Nanobody design against an archaeal antitoxin protein

The target is an archaeal antitoxin Xre/MbcA/ParS-like toxin-binding domain-containing protein, possibly one domain of it: MYIDDLLKQDKFKELDTFLSEEMHKYAGNDLVKQMLKIWESEASARNWFYSKIIALGNKRPYDFCKEGKIKEVSNLLGRIEHGVYS

The starting nanobody, numbered sequentially along the chain like the target: QVQLQESGGGLVQAGGSLRLSCAVSGSDFSRMVMGWYRQAPGKQREFVASIGSLGKTRYRDSVKGRFTISRDNAKNTVYLQMNSLKPEDTAVYYCNALYVRLEEGITAQDYWGQGTQVTVSS

A model of the two together, with the target as the first chain:
Amino acid sequence: MYIDDLLKQDKFKELDTFLSEEMHKYAGNDLVKQMLKIWESEASARNWFYSKIIALGNKRPYDFCKEGKIKEVSNLLGRIEHGVYS
Amino acid sequence: QVQLQESGGGLVQAGGSLRLSCAVSGSDFSRMVMGWYRQAPGKQREFVASIGSLGKTRYRDSVKGRFTISRDNAKNTVYLQMNSLKPEDTAVYYCNALYVRLEEGITAQDYWGQGTQVTVSS
Repeated sequence: MYIDDLLKQDKFKELDTFLSEEMHKYAGNDLVKQMLKIWESEASARNWFYSKIIALGNKRPYDFCKEGKIKEVSNLLGRIEHGVYS
Repeated sequence: QVQLQESGGGLVQAGGSLRLSCAVSGSDFSRMVMGWYRQAPGKQREFVASIGSLGKTRYRDSVKGRFTISRDNAKNTVYLQMNSLKPEDTAVYYCNALYVRLEEGITAQDYWGQGTQVTVSS
């Protein structure tokens, strides 16, 4: 498996670098700030951004952002944030 | 087909400098995480430096402050500037390209050059 090979070669940090840079590229600065407000770390934001989310039709926030649907992801994060405090 | 070709190795006195280059052909260089690894005789290949597609860098602790990785996406080339070289830096230096695909999950493949010898004499 490719992931196991990366771990054996100590390349997992390089994968994290790619995933972080790709996230910043497609989400943009404002959405990343919003994600970090909720998840409180780059690693946790990345995990969410690349996970399939039922509220997004079992697609990744990455998939929405790549299709230009950044506002839909931002709206979801807003509901998550307000639900915690309301 | 992705091909990597290193150049710039050689013999240098301790305290000296070298610049390694790695030219990449046959793929989308701008989307790769580029890296340098080295292998001394009788040792395992070890990480030296990496640079992400947007320029985020990482260094092995023992070379931080002495080595600088950079990339030129217009020339499909990654560089390793090596300053204040020590005999312990003697190794074959390998260029590496990490290509990640995100279509249905996350998969990664790496490509390696043939290496260039760096020898630092005392």

All structures were computed, and every gain, loss or tie in binding is a prediction rather than a measurement.

The first step made the substitution Val33Asn in the binder's CDR1, where valine lay against the target's Glu14 and Phe18. The complex was predicted to be far weaker than with the starting design, which remained the current lead. The variant had no reliable pose, but a polar amide is probably a poor replacement for hydrocarbon beside an aromatic ring.

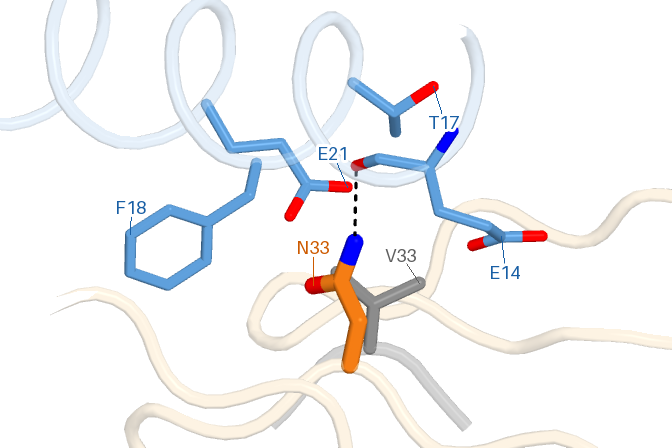
Val33Asn near the target's Glu14, Thr17, Phe18 and Glu21, with the old side chain gray, the new one orange and target residues blue. These views use one predicted model apiece and draw its polar contacts as dashes; the description keeps to bonds found in a majority of the models.

Gly105Thr changed a CDR3 glycine whose backbone hydrogen-bonded to the target's Arg60. The prediction was essentially no change in binding, and the substitution was not kept. Threonine made no lasting contact, but the backbone of the binder's Glu103 bonded to Arg60 instead, which may have compensated.

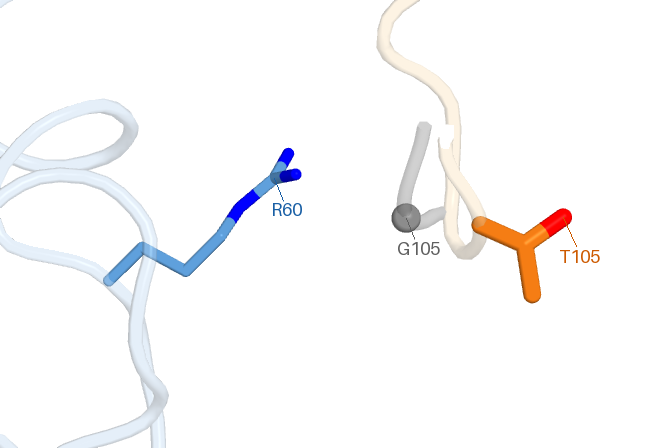
Gly105Thr beside the target's Arg60.

Arg58Lys altered a CDR2 arginine that formed a salt bridge with the target's Glu14 and rested against the target's Lys13 despite their like charges. It was judged likely to be highly detrimental to binding and was dropped. No dependable pose emerged. Since lysine keeps the charge, arginine's reach and broad hydrogen-bonding guanidinium group may be what mattered.

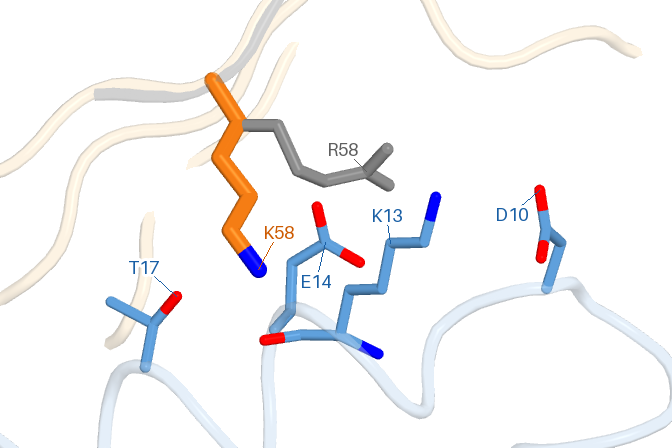
Arg58Lys laid onto the earlier design's pose, with the target's Asp10, Lys13, Glu14 and Thr17.

Glu103Asp shortened a CDR3 residue that only grazed the target's Arg60. The modelled binder held the target about as firmly, and the current lead stood. Aspartate was equally peripheral, so side-chain length seemed to matter little here.

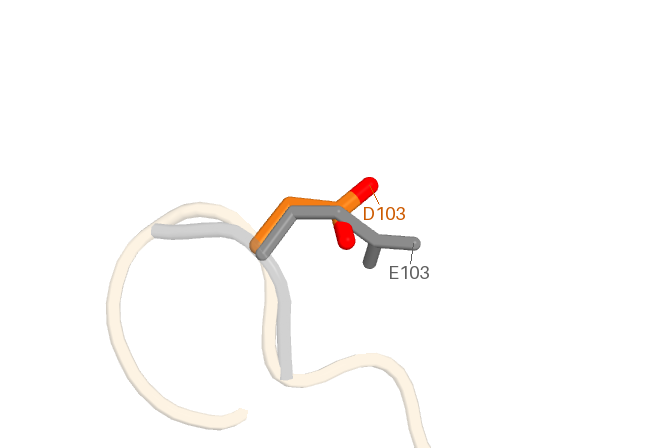
Glu103Asp, with no target residue close enough to be drawn.

Arg58Phe+Thr107Leu replaced the binder's arginine at the target's Lys13 and Glu14, along with a CDR3 threonine that had no stable contact. The pair was predicted to weaken binding greatly and was discarded. The variant could not be placed with confidence. Phenylalanine cannot form the salt bridge, a plausible cause given the lysine result, although Leu107 may have contributed.

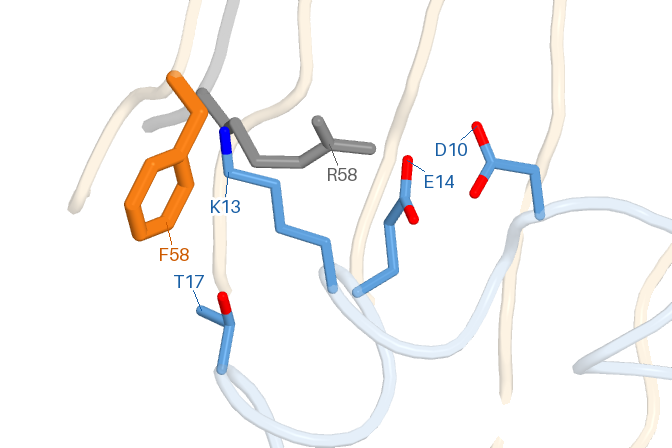
Arg58Phe with the target's Asp10, Lys13, Glu14 and Thr17.

Ser50Asn enlarged a CDR2 serine that sat against the target's Glu14 and hydrogen-bonded to it. The computed complex was less tight than the current lead's, so serine stayed. The pose was uncertain, but the longer amide may not fit where a small hydroxyl reached the carboxylate.

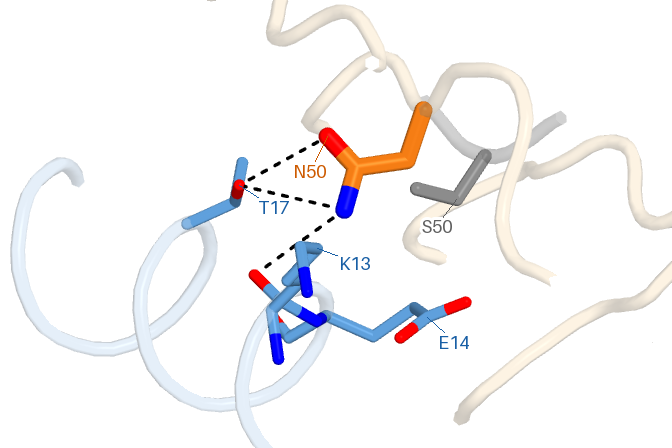
Ser50Asn with the target's Lys13, Glu14 and Thr17.

Leu54Arg changed a CDR2 leucine that leaned on the target's Glu21 and bonded to it through the backbone. This gave a much worse predicted binder, with no trustworthy pose, and was set aside. A positive charge might seem to suit Glu21, but the target's Lys25 is also nearby, and leucine's nonpolar fit may have been worth more.

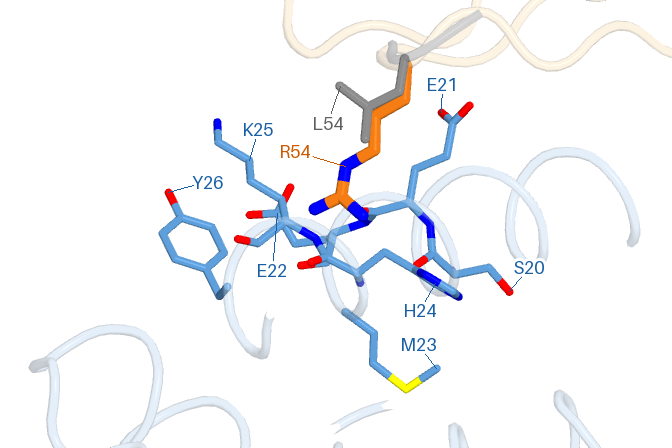
Leu54Arg laid onto the earlier design's pose, with the target's Ser20 through Tyr26.

Ser53Asn+Gly105Gln combined a CDR2 serine, bonded to the target's Glu21 through both hydroxyl and backbone, with the glycine at the target's Arg60. The pair was expected to be about neutral for binding and was not adopted. Asn53 kept only the backbone bond but reached the target's Phe18, Gln105 had no persistent contact, and the binder's framework Phe47 met the target's Glu14. Gains and losses may have cancelled.

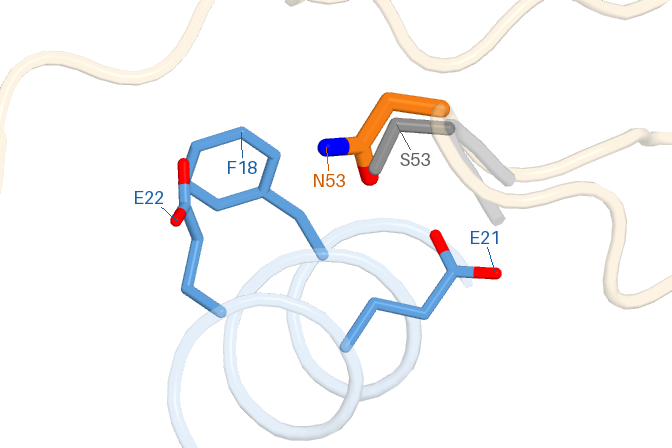
Ser53Asn with the target's Phe18, Glu21 and Glu22.

Gly55Arg added a long, charged side chain at a CDR2 position that merely brushed the target's Glu21. The binder was predicted to hold the target about as firmly, and glycine was retained. Arginine also made only glancing contact, suggesting that a nearby opposite charge offers little unless the two groups pair.

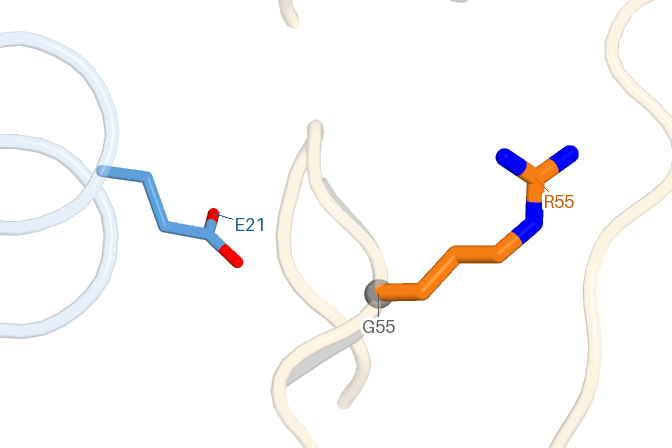
Gly55Arg beside the target's Glu21.

Leu102Tyr replaced a CDR3 leucine nestled among the target's Phe18, Glu22 and Tyr62, with a backbone bond to the target's Arg60. It sharply weakened predicted binding and was rejected. No convincing pose was found, though a larger, rigid ring with a polar tip could well overfill the space leucine occupied.

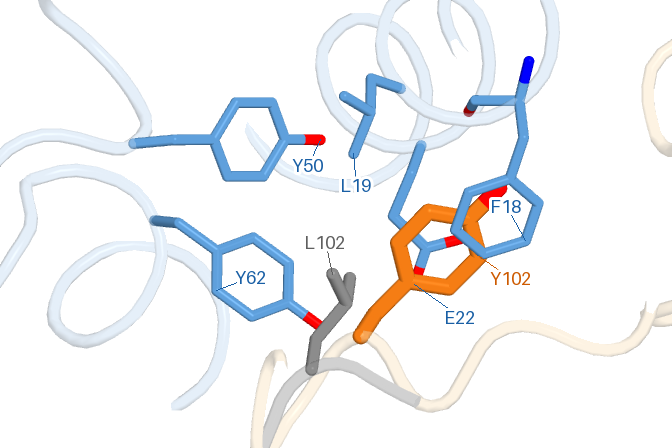
Leu102Tyr laid onto the earlier design's pose, with the target's Phe18, Leu19, Glu22, Tyr50 and Tyr62.

Lys56Ser+Leu98Phe changed two loops. In the binder's CDR2, Lys56 lay on the target's Thr17 and made a backbone bond to its Glu21, while in CDR3, Leu98 touched the target's Glu14 and Leu15. The complex was predicted to be tighter, and this variant became the current lead. Ser56 gave up Thr17 but added a side-chain bond to Glu21 alongside the backbone one. Phe98 kept leucine's contacts and extended to the target's Leu6 and Lys11. Either the extra bond or the broader nonpolar coverage could have helped, and this step could not separate them.

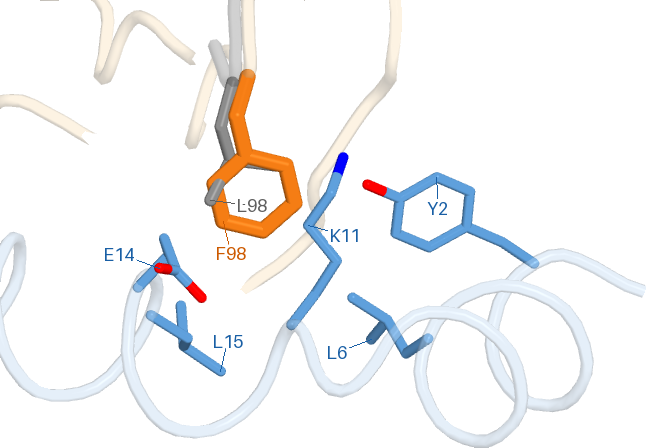
Leu98Phe with the target's Tyr2, Leu6, Lys11, Glu14 and Leu15.

Ser50Asn+Ile106Leu revisited the serine at the target's Glu14 and altered a CDR3 isoleucine that contacted the target's Leu19 and Tyr50. The result was a worse predicted binder, and neither substitution was kept. Asn50 bonded to the target's Thr17 and Lys13 backbone, while Leu106 moved to the target's Ile3. The binder's Val33 gained the target's Thr17 and its Tyr37 gained Glu14, but its Arg58 lost both Lys13 and the salt bridge, and its Val100 left the target's Leu15. The binder appeared to have shifted to a poorer fit, consistent with the earlier cost of Ser50Asn alone.

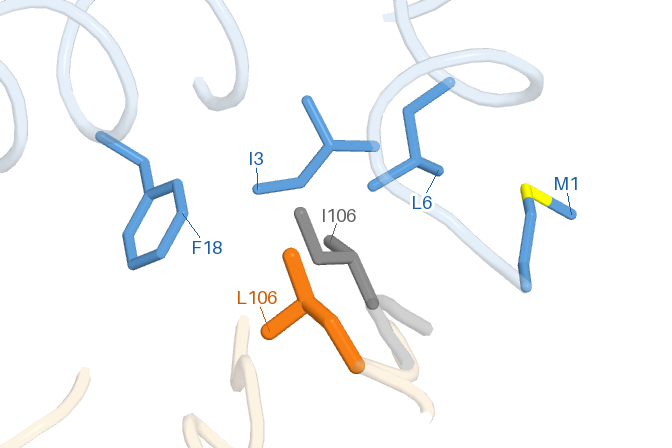
Ile106Leu, with the old binder laid onto the new pose, near the target's Met1, Ile3, Leu6 and Phe18.

Phe98Val+Gly105Asn shrank the CDR3 ring spanning the target's Leu6, Lys11, Glu14 and Leu15 and replaced the glycine at the target's Arg60. The pair was judged likely to be detrimental to binding and was dropped. Val98 reached only Glu14, and Asn105 made no stable contact. The binder's Ser50 and Asn96 lost their bonds to Glu14 and Lys11 respectively, although its Tyr37 bonded to Glu14 and its Glu103 backbone to Arg60. Reduced coverage at position 98 was a plausible cause, but Asn105 may have shared the blame.

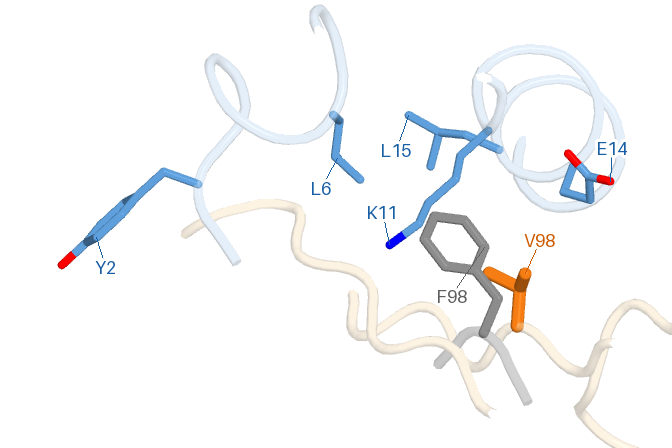
Phe98Val with the target's Tyr2, Leu6, Lys11, Glu14 and Leu15.

Gln109Tyr changed a CDR3 glutamine with no regular target contact. The modelled binder held the target less firmly, so glutamine stayed. Tyrosine found no partner either, while the binder's Leu102 moved from the target's Phe18 to its Leu19. An indirect change in loop shape was possible, but the contacts gave no clear explanation.

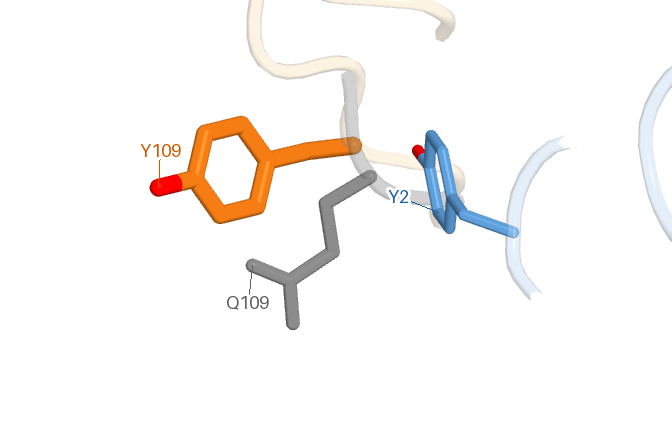
Gln109Tyr near the target's Tyr2.

Asn96Ile replaced an asparagine at the base of CDR3 that hydrogen-bonded to the target's Lys11. It weakened predicted binding and was not carried forward. Isoleucine made no lasting contact and cannot accept a side-chain hydrogen bond. A new contact between the binder's Tyr37 and the target's Asp10 apparently did not make up for that.

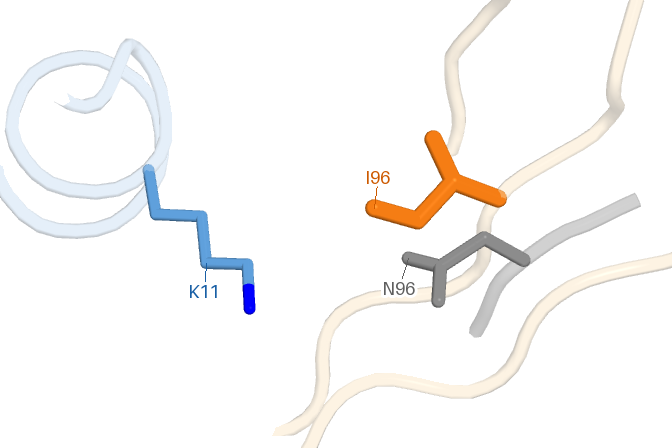
Asn96Ile beside the target's Lys11.

Gly105Ala added just a methyl group to the CDR3 glycine at the target's Arg60. The complex was predicted to be far weaker than the current lead's, and glycine remained. There was no reliable pose to explain this. Threonine and glutamine had been tolerated in variants of the starting design, so neither bulk nor a strict need for glycine accounted for it, and the surrounding sequence may matter.

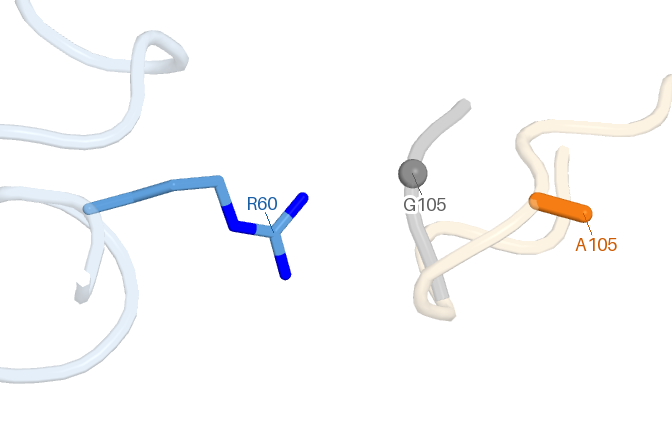
Gly105Ala laid onto the earlier design's pose, beside the target's Arg60.

Leu54Pro returned to the CDR2 leucine that met the target's Glu21 through both side chain and backbone. It gave a worse predicted binder and was discarded. Proline still touched Glu21 but lost the hydrogen bond, as expected of a residue with no backbone NH. Together with the arginine result, this suggested that the position needs both a backbone donor and a suitable side chain.

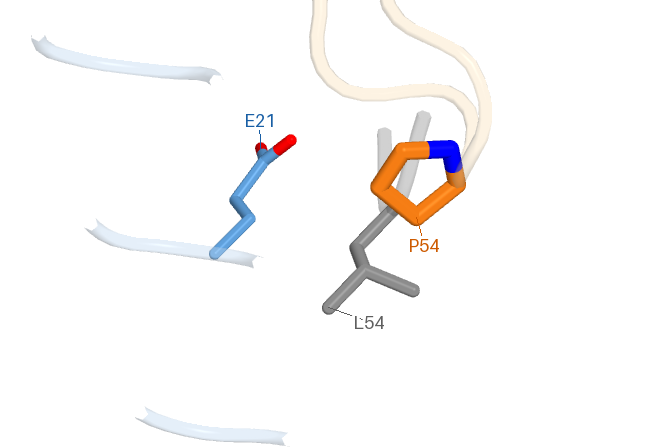
Leu54Pro beside the target's Glu21.

Ser53Ile put a branched hydrocarbon in place of the CDR2 serine bonded to the target's Glu21. It was judged likely to be beneficial for binding and became the current lead. Ile53 gave up the hydroxyl bond, kept the backbone bond and settled against the target's Phe18 and Glu21, while the binder's Arg31 also reached Phe18. Asparagine here had touched Phe18 without a net gain, though in a double variant, so the benefit probably came from covering the ring with a nonpolar group.

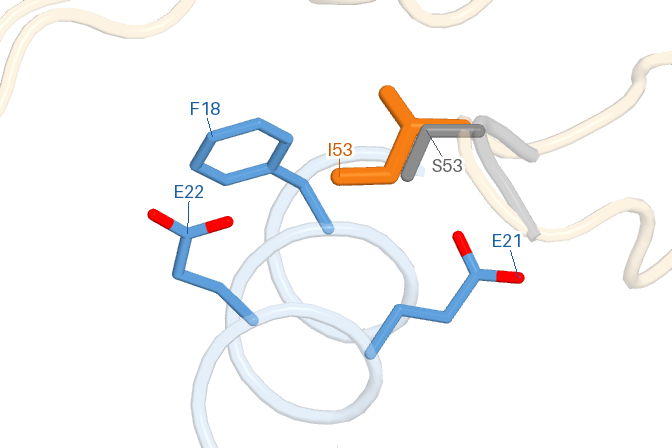
Ser53Ile with the target's Phe18, Glu21 and Glu22.

Gly52Ser added a hydroxyl at a CDR2 position that only skimmed the target's Thr17 and Glu21. The binder was predicted to hold the target more firmly, making this the current lead. Ser52 hydrogen-bonded to Glu21, while the binder's Ile53 lost its contacts with that residue and its Gly55 lost a backbone bond to it. The binder's Gly105 regained its backbone bond to the target's Arg60. A well-placed hydroxyl may have served Glu21 better than the contacts it displaced.

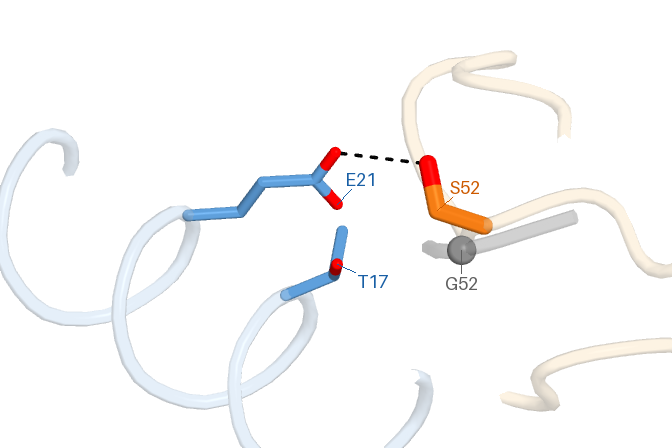
Gly52Ser with the target's Thr17 and Glu21.

The best design overall carried Gly52Ser+Ser53Ile+Lys56Ser+Leu98Phe, had a confidently modelled interface and was predicted to bind far better than the start: QVQLQESGGGLVQAGGSLRLSCAVSGSDFSRMVMGWYRQAPGKQREFVASISILGSTRYRDSVKGRFTISRDNAKNTVYLQMNSLKPEDTAVYYCNAFYVRLEEGITAQDYWGQGTQVTVSS

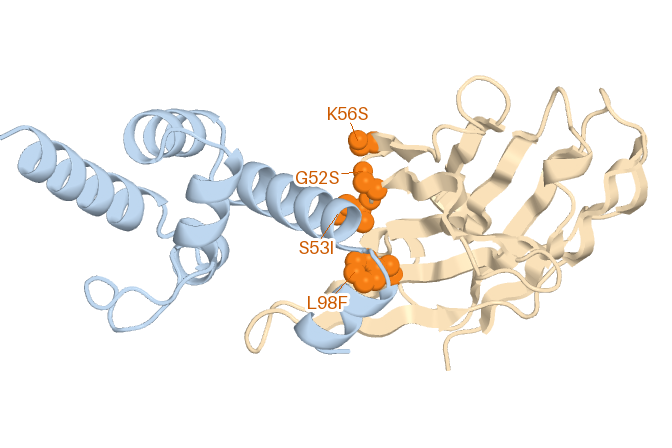
The whole final complex, with the target pale blue, the binder pale orange and side chains that differ from the start as orange spheres.

The predictions favored nonpolar cover for the target's helical face around Leu15, Phe18 and Leu19. In the binder, Val33, Ile53, Val100 and Leu102 surrounded Phe18, Phe98 lay across Lys11, Glu14 and Leu15, and Ile106 met Leu19 and Tyr50. Fit seemed to matter as much as hydrophobicity, with leucine preferred to tyrosine at 102 and a large ring apparently useful at 98, although that position was only changed in pairs.

Around this patch, the predictions favored precisely placed polar partners. The target's Glu14 took the binder's Ser50 and Arg58, its Glu21 took Ser52 and the Leu54 backbone, and its Lys11 took Asn96 and Asp110. The target's Arg60 bonded to the binder's backbone at Leu102 and Gly105, and its Glu22 paired with the binder's Arg31. The models argued against asparagine at binder positions 33 and 50, replacing Arg58 even with lysine, arginine or proline at 54, and isoleucine at 96. Positions 55 and 103 tolerated the substitutions tried without gain, whereas alanine at 105 and tyrosine at 109 carried predicted costs that the contacts did not explain.